The target is guanylate kinase from Pasteurellaceae.

Target sequence: MKTIFILPPSREELKKRLVGRGQDSEETIAKRMAEAKSEISHYSEFDYVIVNDDFQQALSELKAILTAERLKLASQEIRHKALIEQLLAK

Starting binder sequence: MKKYEFEFPSGGLKIVYEEDPEEGFPKAIKIYLPNGSPLRIKADFAESAKELLKELAEEIKEEEQ

Structure prediction before any mutation:
Amino acid sequence: MKTIFILPPSREELKKRLVGRGQDSEETIAKRMAEAKSEISHYSEFDYVIVNDDFQQALSELKAILTAERLKLASQEIRHKALIEQLLAK
Amino acid sequence: MKKYEFEFPSGGLKIVYEEDPEEGFPKAIKIYLPNGSPLRIKADFAESAKELLKELAEEIKEEEQ
């Protein structure tokens, strides 16, 4: 299994994104910040990391990872079985 | 916890999307490759990550058509 972690671009952006529209109490926001930091502390366990700052760039990076994983032999043998059998036929 | 599944027949891809109803955005997405091995995406905790993953699924769906 391959894993991708998508990170916020800064601590300030993480907090802004967790606060949302400002309806949560300070205690709730602090709890969510602590939970997010705990999740982020596991970053080194992931195979890929993407910083989600620019939407189009992050999307392009995700697509690049997906494309690379789809091109691996194990996936391509399945996708192109008929072609490979055809090319190997006598 | 709500699960959404998208299966793309021509590419052999399957996307499983899990949403925490309390948070209102995805905590993880799994993309199953043709060999059955999952590619797991853990998002940050923001709506923009949810939109990013939804757009990826839509672009994959368009490419498979």

All structures and binding effects here are computed predictions, not experimental measurements.

Would the starting binder, the first baseline, hold the target more firmly with Leu39→Lys and Leu56→Met?

Result: No, less firmly, by prediction. Binder Leu39 lies against target Lys2, Ile4 and Leu66, and binder Leu56 against target Leu59, Leu62 and Lys63. A charge in such greasy surroundings is a plausible cost, but the mutant cannot be placed reliably and neither edit is tested alone.

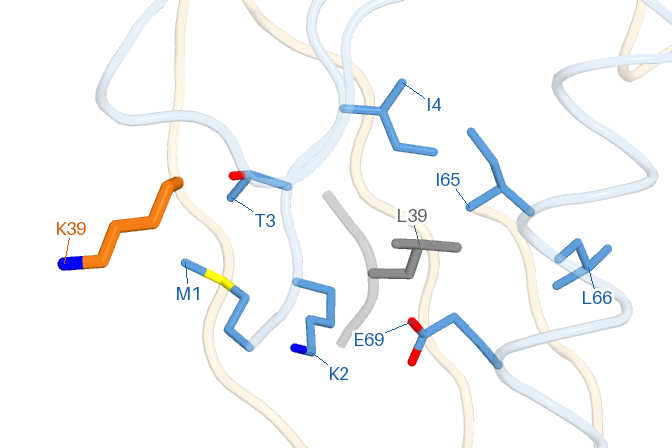
Leu39→Lys overlaid on the baseline pose, with the old side chain gray, the new one orange and target residues, including Lys2, Ile4 and Leu66, blue. Dashes in these pictures mark polar contacts in a single prediction; the text follows the consensus of the predictions, so the two can differ.

Compared with the baseline, does the mutant with Asn35→Asp and Leu56→Phe show improved binding?

Result: Yes, predicted binding improves. Binder loop residue 35 touches target Ala74 either way. On the binder's helix, Phe56 keeps the leucine's contacts and also reaches target Leu66, so the larger ring may fill this hydrophobic surface better. Both edits enter the baseline.

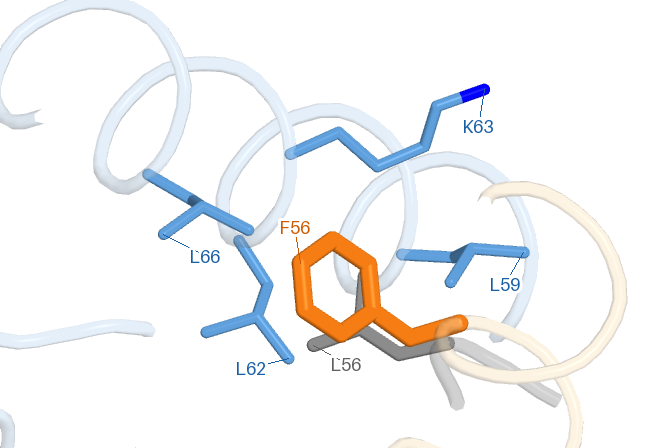
Leu56→Phe with target Leu59, Leu62, Lys63 and Leu66.

If the binder carries Pro34→Lys, Arg40→Gln and Lys42→Met, does its binding get stronger?

Result: No, it is expected to weaken. In the baseline, Pro34 rests on target Ser75 and Arg79, Arg40 touches target Met1 and Thr3, and Lys42 forms a salt bridge with target Glu39. No trustworthy complex emerges for the mutant, so the cause stays open.

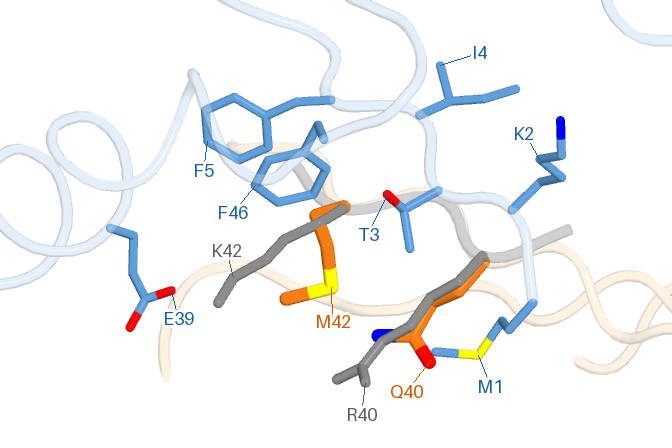
Lys42→Met and Arg40→Gln with target Met1, Thr3, Phe5 and Glu39.

True or false: Glu23→Lys, Arg40→Gln and Ile60→Ala boost the binder's affinity?

Result: False; computed affinity goes down. Binder Lys23 gains a salt bridge to target Glu35, and Gln40 keeps its backbone hydrogen bonds. However, Gln40 loses target Thr3, Ala60 falls short of target Leu66, and binder Lys42 loses its salt bridge. Together these losses may outweigh the gain.

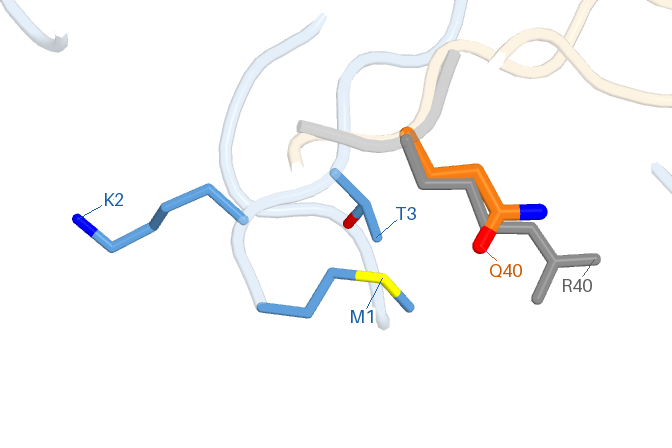
Arg40→Gln with target Met1, Lys2 and Thr3.

Is Ala43→Ile likely to hurt the interaction?

Result: Yes, it is predicted to hurt. Binder Ala43 sits against target Ile6, just past the binder strand that pairs with the target's strand. A branched side chain may not fit there, though the mutant's placement is too uncertain to confirm crowding.

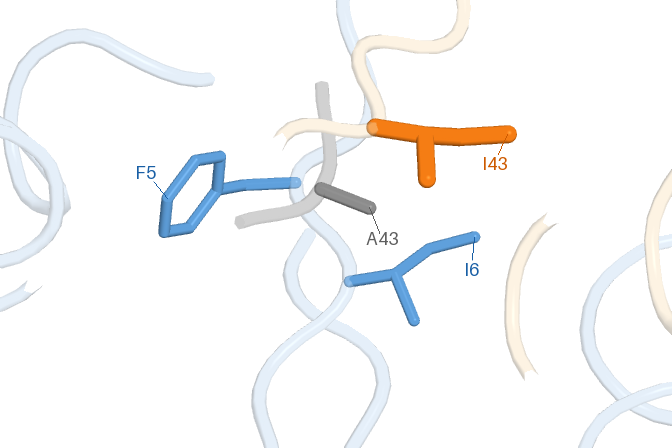
Ala43→Ile with target Phe5 and Ile6.

Would the binder hold on more firmly with Pro34→Lys, Asp35→Ser and Glu59→Ala?

Result: No, the modelled hold is less firm. Binder Pro34 and Asp35 meet the target helix around Ala74 and Ser75, while binder Glu59 pairs with target Lys63. Losing a rigid proline or a salt bridge could matter, but there is no dependable mutant complex to check.

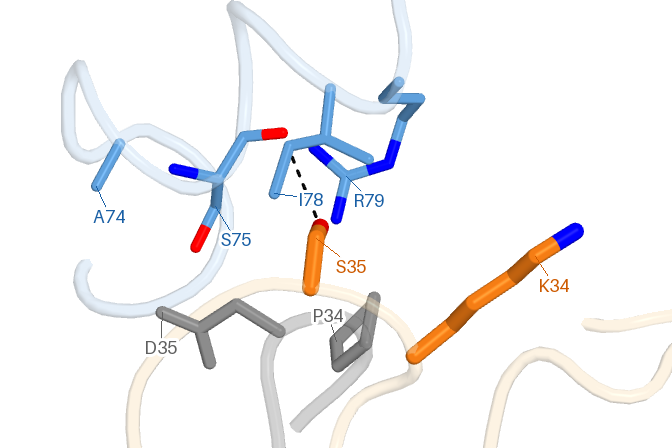
Asp35→Ser and Pro34→Lys with target Ala74, Ser75, Ile78 and Arg79.

Does the mutant with Pro38→Val, Arg40→Val and Glu55→Gln bind better than the baseline?

Result: Yes, computed binding improves. Both valines keep the backbone hydrogen bonds to the target strand, and Gln55 stays against target Phe55 and Leu59. Binder Ile31 gains target Leu66 and binder Asp35 bonds to target Ser75, though binder Lys42 loses its salt bridge. Valine favors strands and may steady the pairing, but the edits are not separated. All three are carried forward.

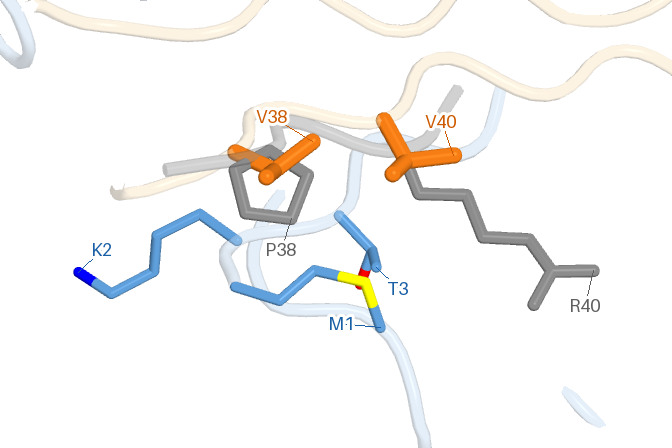
Arg40→Val and Pro38→Val with target Met1, Lys2 and Thr3.

If the binder carries Phe45→Ala, does its binding get stronger?

Result: Yes, it is predicted to strengthen. The loop's Phe45 touches target Ala36, whereas Ala45 only grazes target Leu18. A salt bridge appears between binder Lys27 and target Glu39, suggesting that removing the ring lets nearby parts settle better. The edit joins the baseline.

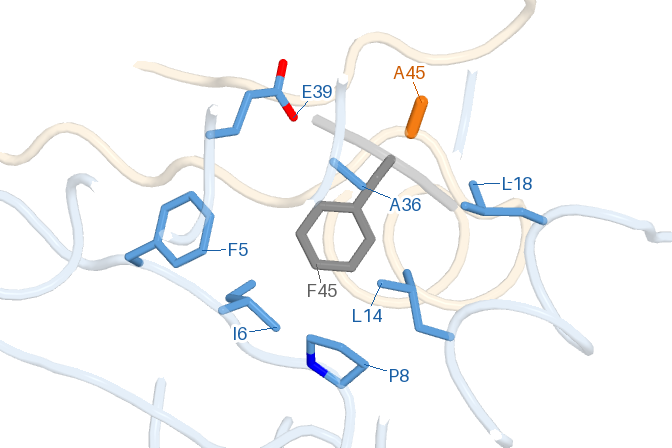
Phe45→Ala with target Leu18, Ala36 and Glu39.

True or false: Val40→Thr raises affinity for the target?

Result: False; predicted affinity falls. Thr40 keeps the backbone bonds to target Lys2 and Ile4 but loses the valine's contact with target Met1. The two side chains have similar shapes, so replacing a methyl group with a polar hydroxyl is the likely cost.

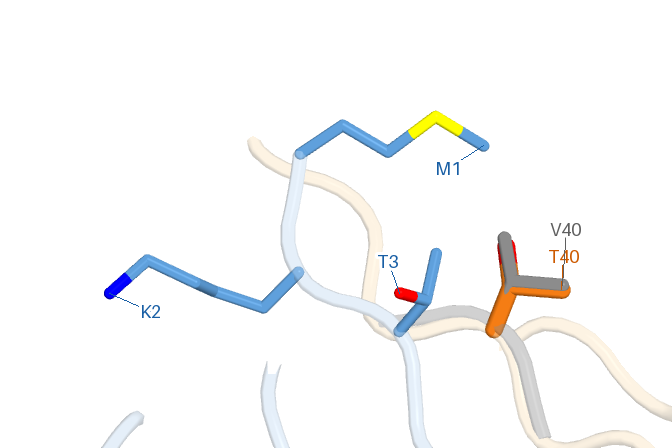
Val40→Thr with target Met1, Lys2 and Thr3.

Is Ile41→Arg likely to harm the interaction?

Result: Yes, the predicted harm is large. Binder Ile41 nestles against target Ile4 and Ile6. Arg41 instead faces target Phe5, Phe46 and Glu39, while binder Ser37 takes over the backbone bond from Val38 to target Lys2. The strand appears to slip by one residue, perhaps to avoid burying the charge, and binder Leu39 loses target Lys2 and Ile4.

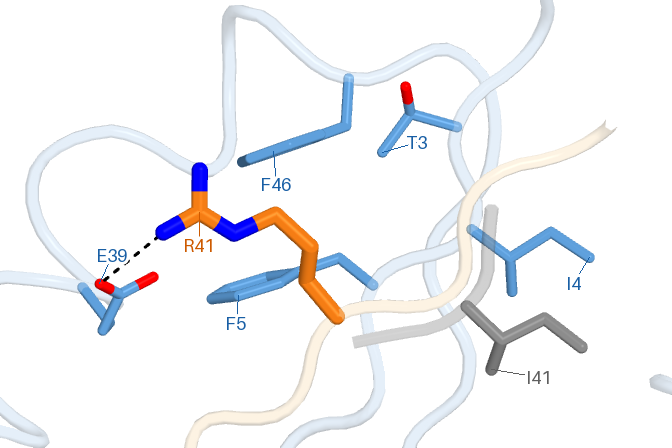
Ile41→Arg, with the baseline overlaid on the mutant's pose, beside target Ile4, Phe5, Glu39 and Phe46.

Would the binder grip more firmly with Ile31→Phe, Leu33→Phe and Glu63→Arg?

Result: No, it is expected to grip less firmly. Both rings keep the earlier contacts, and Phe33 adds target Leu66. On the binder's helix, however, Arg63 gives up the salt bridge to target Lys63, and binder Pro34 leaves target Ser75. Either the charge reversal or the added bulk could be responsible.

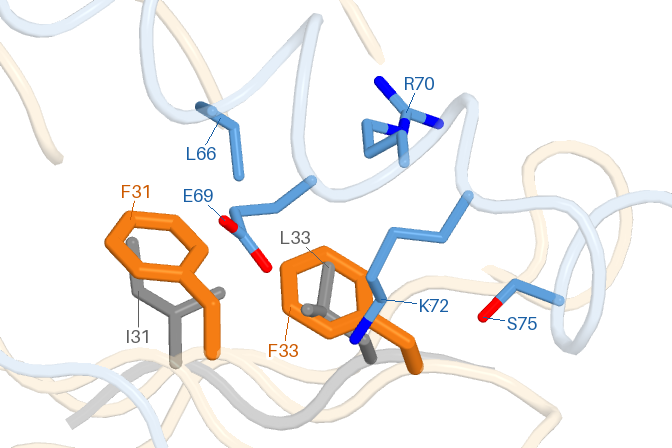
Leu33→Phe and Ile31→Phe with target Leu66, Glu69 and Arg70.

Against the baseline, is binding improved by Val40→Asp, Ala43→Arg and Glu59→Asp?

Result: No, modelled binding declines. Binder Asp40 and Asp59 retain their predecessors' contacts, but Arg43 merely brushes target Phe5 and Ile6, where alanine fits against Ile6. This agrees with a need for a small residue at 43, although aspartate's poor fit to strands may contribute at 40.

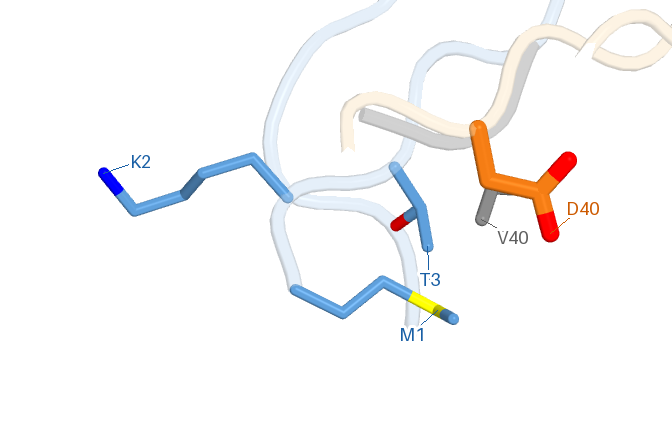
Val40→Asp with target Met1, Lys2 and Thr3.

If the binder carries Leu33→Gln and Asp44→Asn, does its binding strengthen?

Result: No, it is predicted to weaken sharply. Gln33 trades the leucine's packing against target Glu69 and Arg70 for hydrogen bonds to target Glu69, Ser75 and Arg79. Asn44 only skims target Leu14, on which Asp44 rests, and binder Lys27 loses its salt bridge. The new hydrogen bonds apparently do not repay these losses.

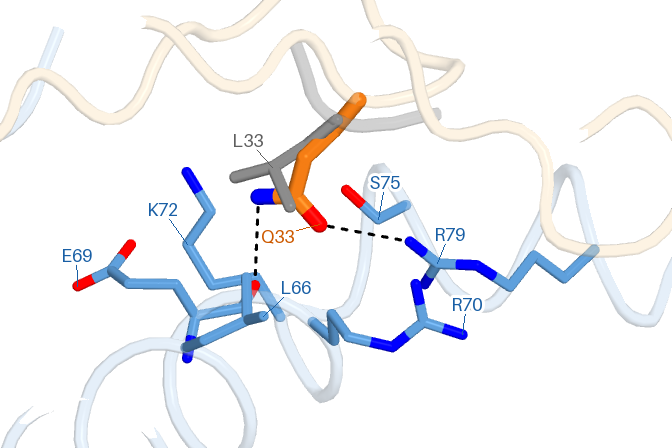
Leu33→Gln with target Glu69, Arg70, Ser75 and Arg79.

True or false: Lys42→Glu and Ser48→Glu increase the binder's affinity?

Result: True, predicted affinity goes up. Glu42 preserves the backbone bonds and the contact with target Phe5 and Phe46. Binder Ser48 hardly reaches the target, but Glu48 forms a salt bridge with target Arg17, despite the like charge of target Glu13 nearby. That bridge may explain the gain, though neither edit is tested alone. Both enter the baseline.

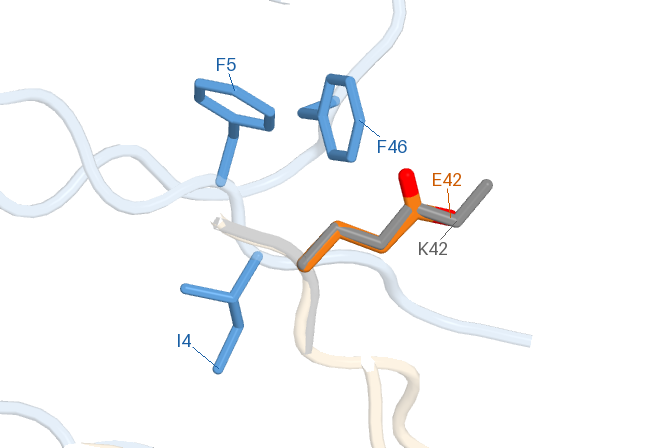
Lys42→Glu with target Ile4, Phe5 and Phe46.

Are Phe25→Ile, Ala46→Thr and Glu59→Asp likely to hurt the interaction?

Result: Yes, they are expected to hurt it. Binder residue 25 has no lasting target contact either way, Thr46 still meets target Arg17 and Leu18, and Asp59 still pairs with target Lys63. Binder Asp44 loses target Leu14, but the contacts do not clearly explain the decline.

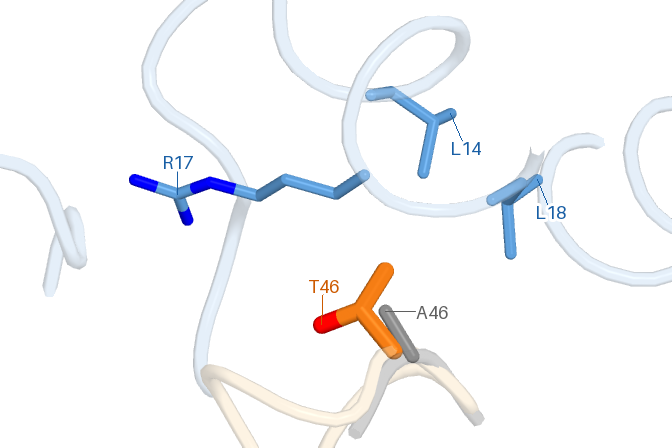
Ala46→Thr with target Leu14, Arg17 and Leu18.

Would the binder hold the target more firmly with Asp44→Leu?

Result: No, the predicted hold is far less firm. Beyond the aspartate's contact with target Leu14, Leu44 reaches target Phe5, Pro8, Ala36, Glu39 and Ile40, while binder Ala46 loses target Leu18. Since the Asn44 mutant also fares badly, aspartate's charge or its influence on loop shape may matter more than added packing.

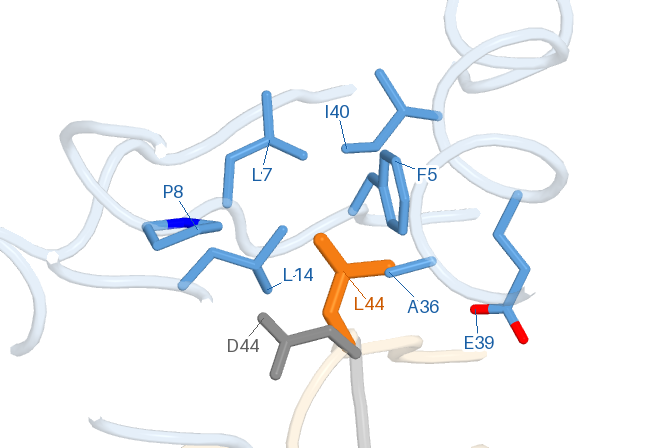
Asp44→Leu with target Phe5, Pro8, Leu14, Ala36, Glu39 and Ile40.

Does the mutant with Ala46→Thr, Glu63→Ala and Glu64→Asn improve on the baseline's binding?

Result: No, predicted binding is on a par, and the baseline stays. Thr46 keeps the alanine's contacts, binder Ala63 loses the salt bridge to target Lys63, and Asn64 replaces a salt bridge to target Arg70 with a hydrogen bond. These charge pairs at the helix end seem to contribute little.

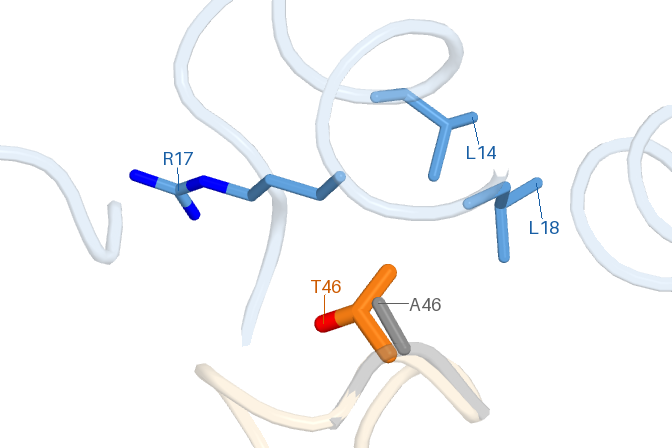
Ala46→Thr beside target Leu14, Arg17 and Leu18.

If the binder carries Val40→Ala, Glu51→Ser and Leu52→Ile, does its binding get stronger?

Result: No, computed binding weakens instead. Contacts at binder positions 40 and 51 are unchanged. Ile52 keeps target Phe55, Ala58 and Leu59 but loses target Ile6, Asn52 and Leu62. Leucine's shape probably fits this hollow better, though alanine may also loosen the strand.

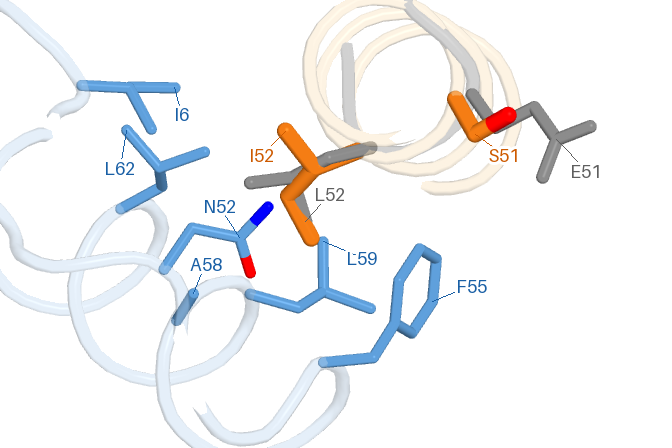
Leu52→Ile and Glu51→Ser with target Ile6, Asn52, Phe55 and Leu62.

The best design carries Asn35→Asp, Pro38→Val, Arg40→Val, Lys42→Glu, Phe45→Ala, Ser48→Glu, Glu55→Gln and Leu56→Phe, and is predicted to bind far better than the starting binder.

Final binder sequence: MKKYEFEFPSGGLKIVYEEDPEEGFPKAIKIYLPDGSVLVIEADAAEEAKELLKQFAEEIKEEEQ

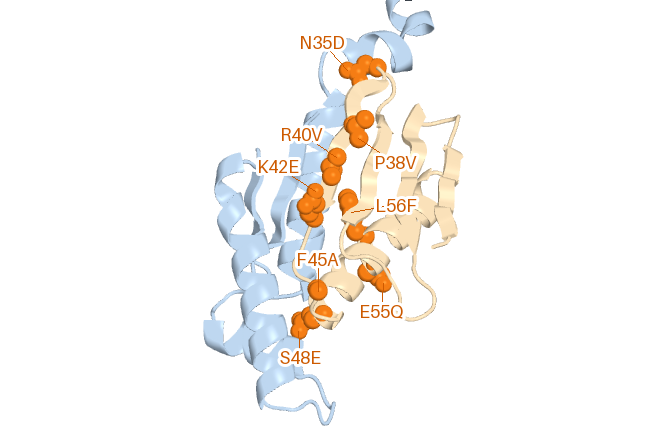
The final complex, with the target pale blue, the binder pale orange and side chains that differ from the start as orange spheres.

The predictions favor a binder strand, residues 38 to 42, that pairs with the backbone of target Lys2, Ile4 and Ile6. Valines suit binder positions 38 and 40, and hydrophobic side chains suit 39 and 41. Alongside, binder Leu52, Phe56 and Ile60 cover the nonpolar face of the target helix from Phe55 to Leu66, while binder Leu33, Pro34 and Asp35 meet the target from Glu69 to Arg79. After the strand, the favored binder has small residues at 43 and 45, aspartate at 44, and glutamates at 48 and 59 facing target Arg17 and Lys63.

The predictions argue most strongly against arginine at binder position 41, leucine at 44, and Gln33 combined with Asn44. They also disfavor bulk at 43 and a polar replacement for Val40. Extra contacts alone are a poor guide, since some mutants gain them and are still predicted to bind much more weakly.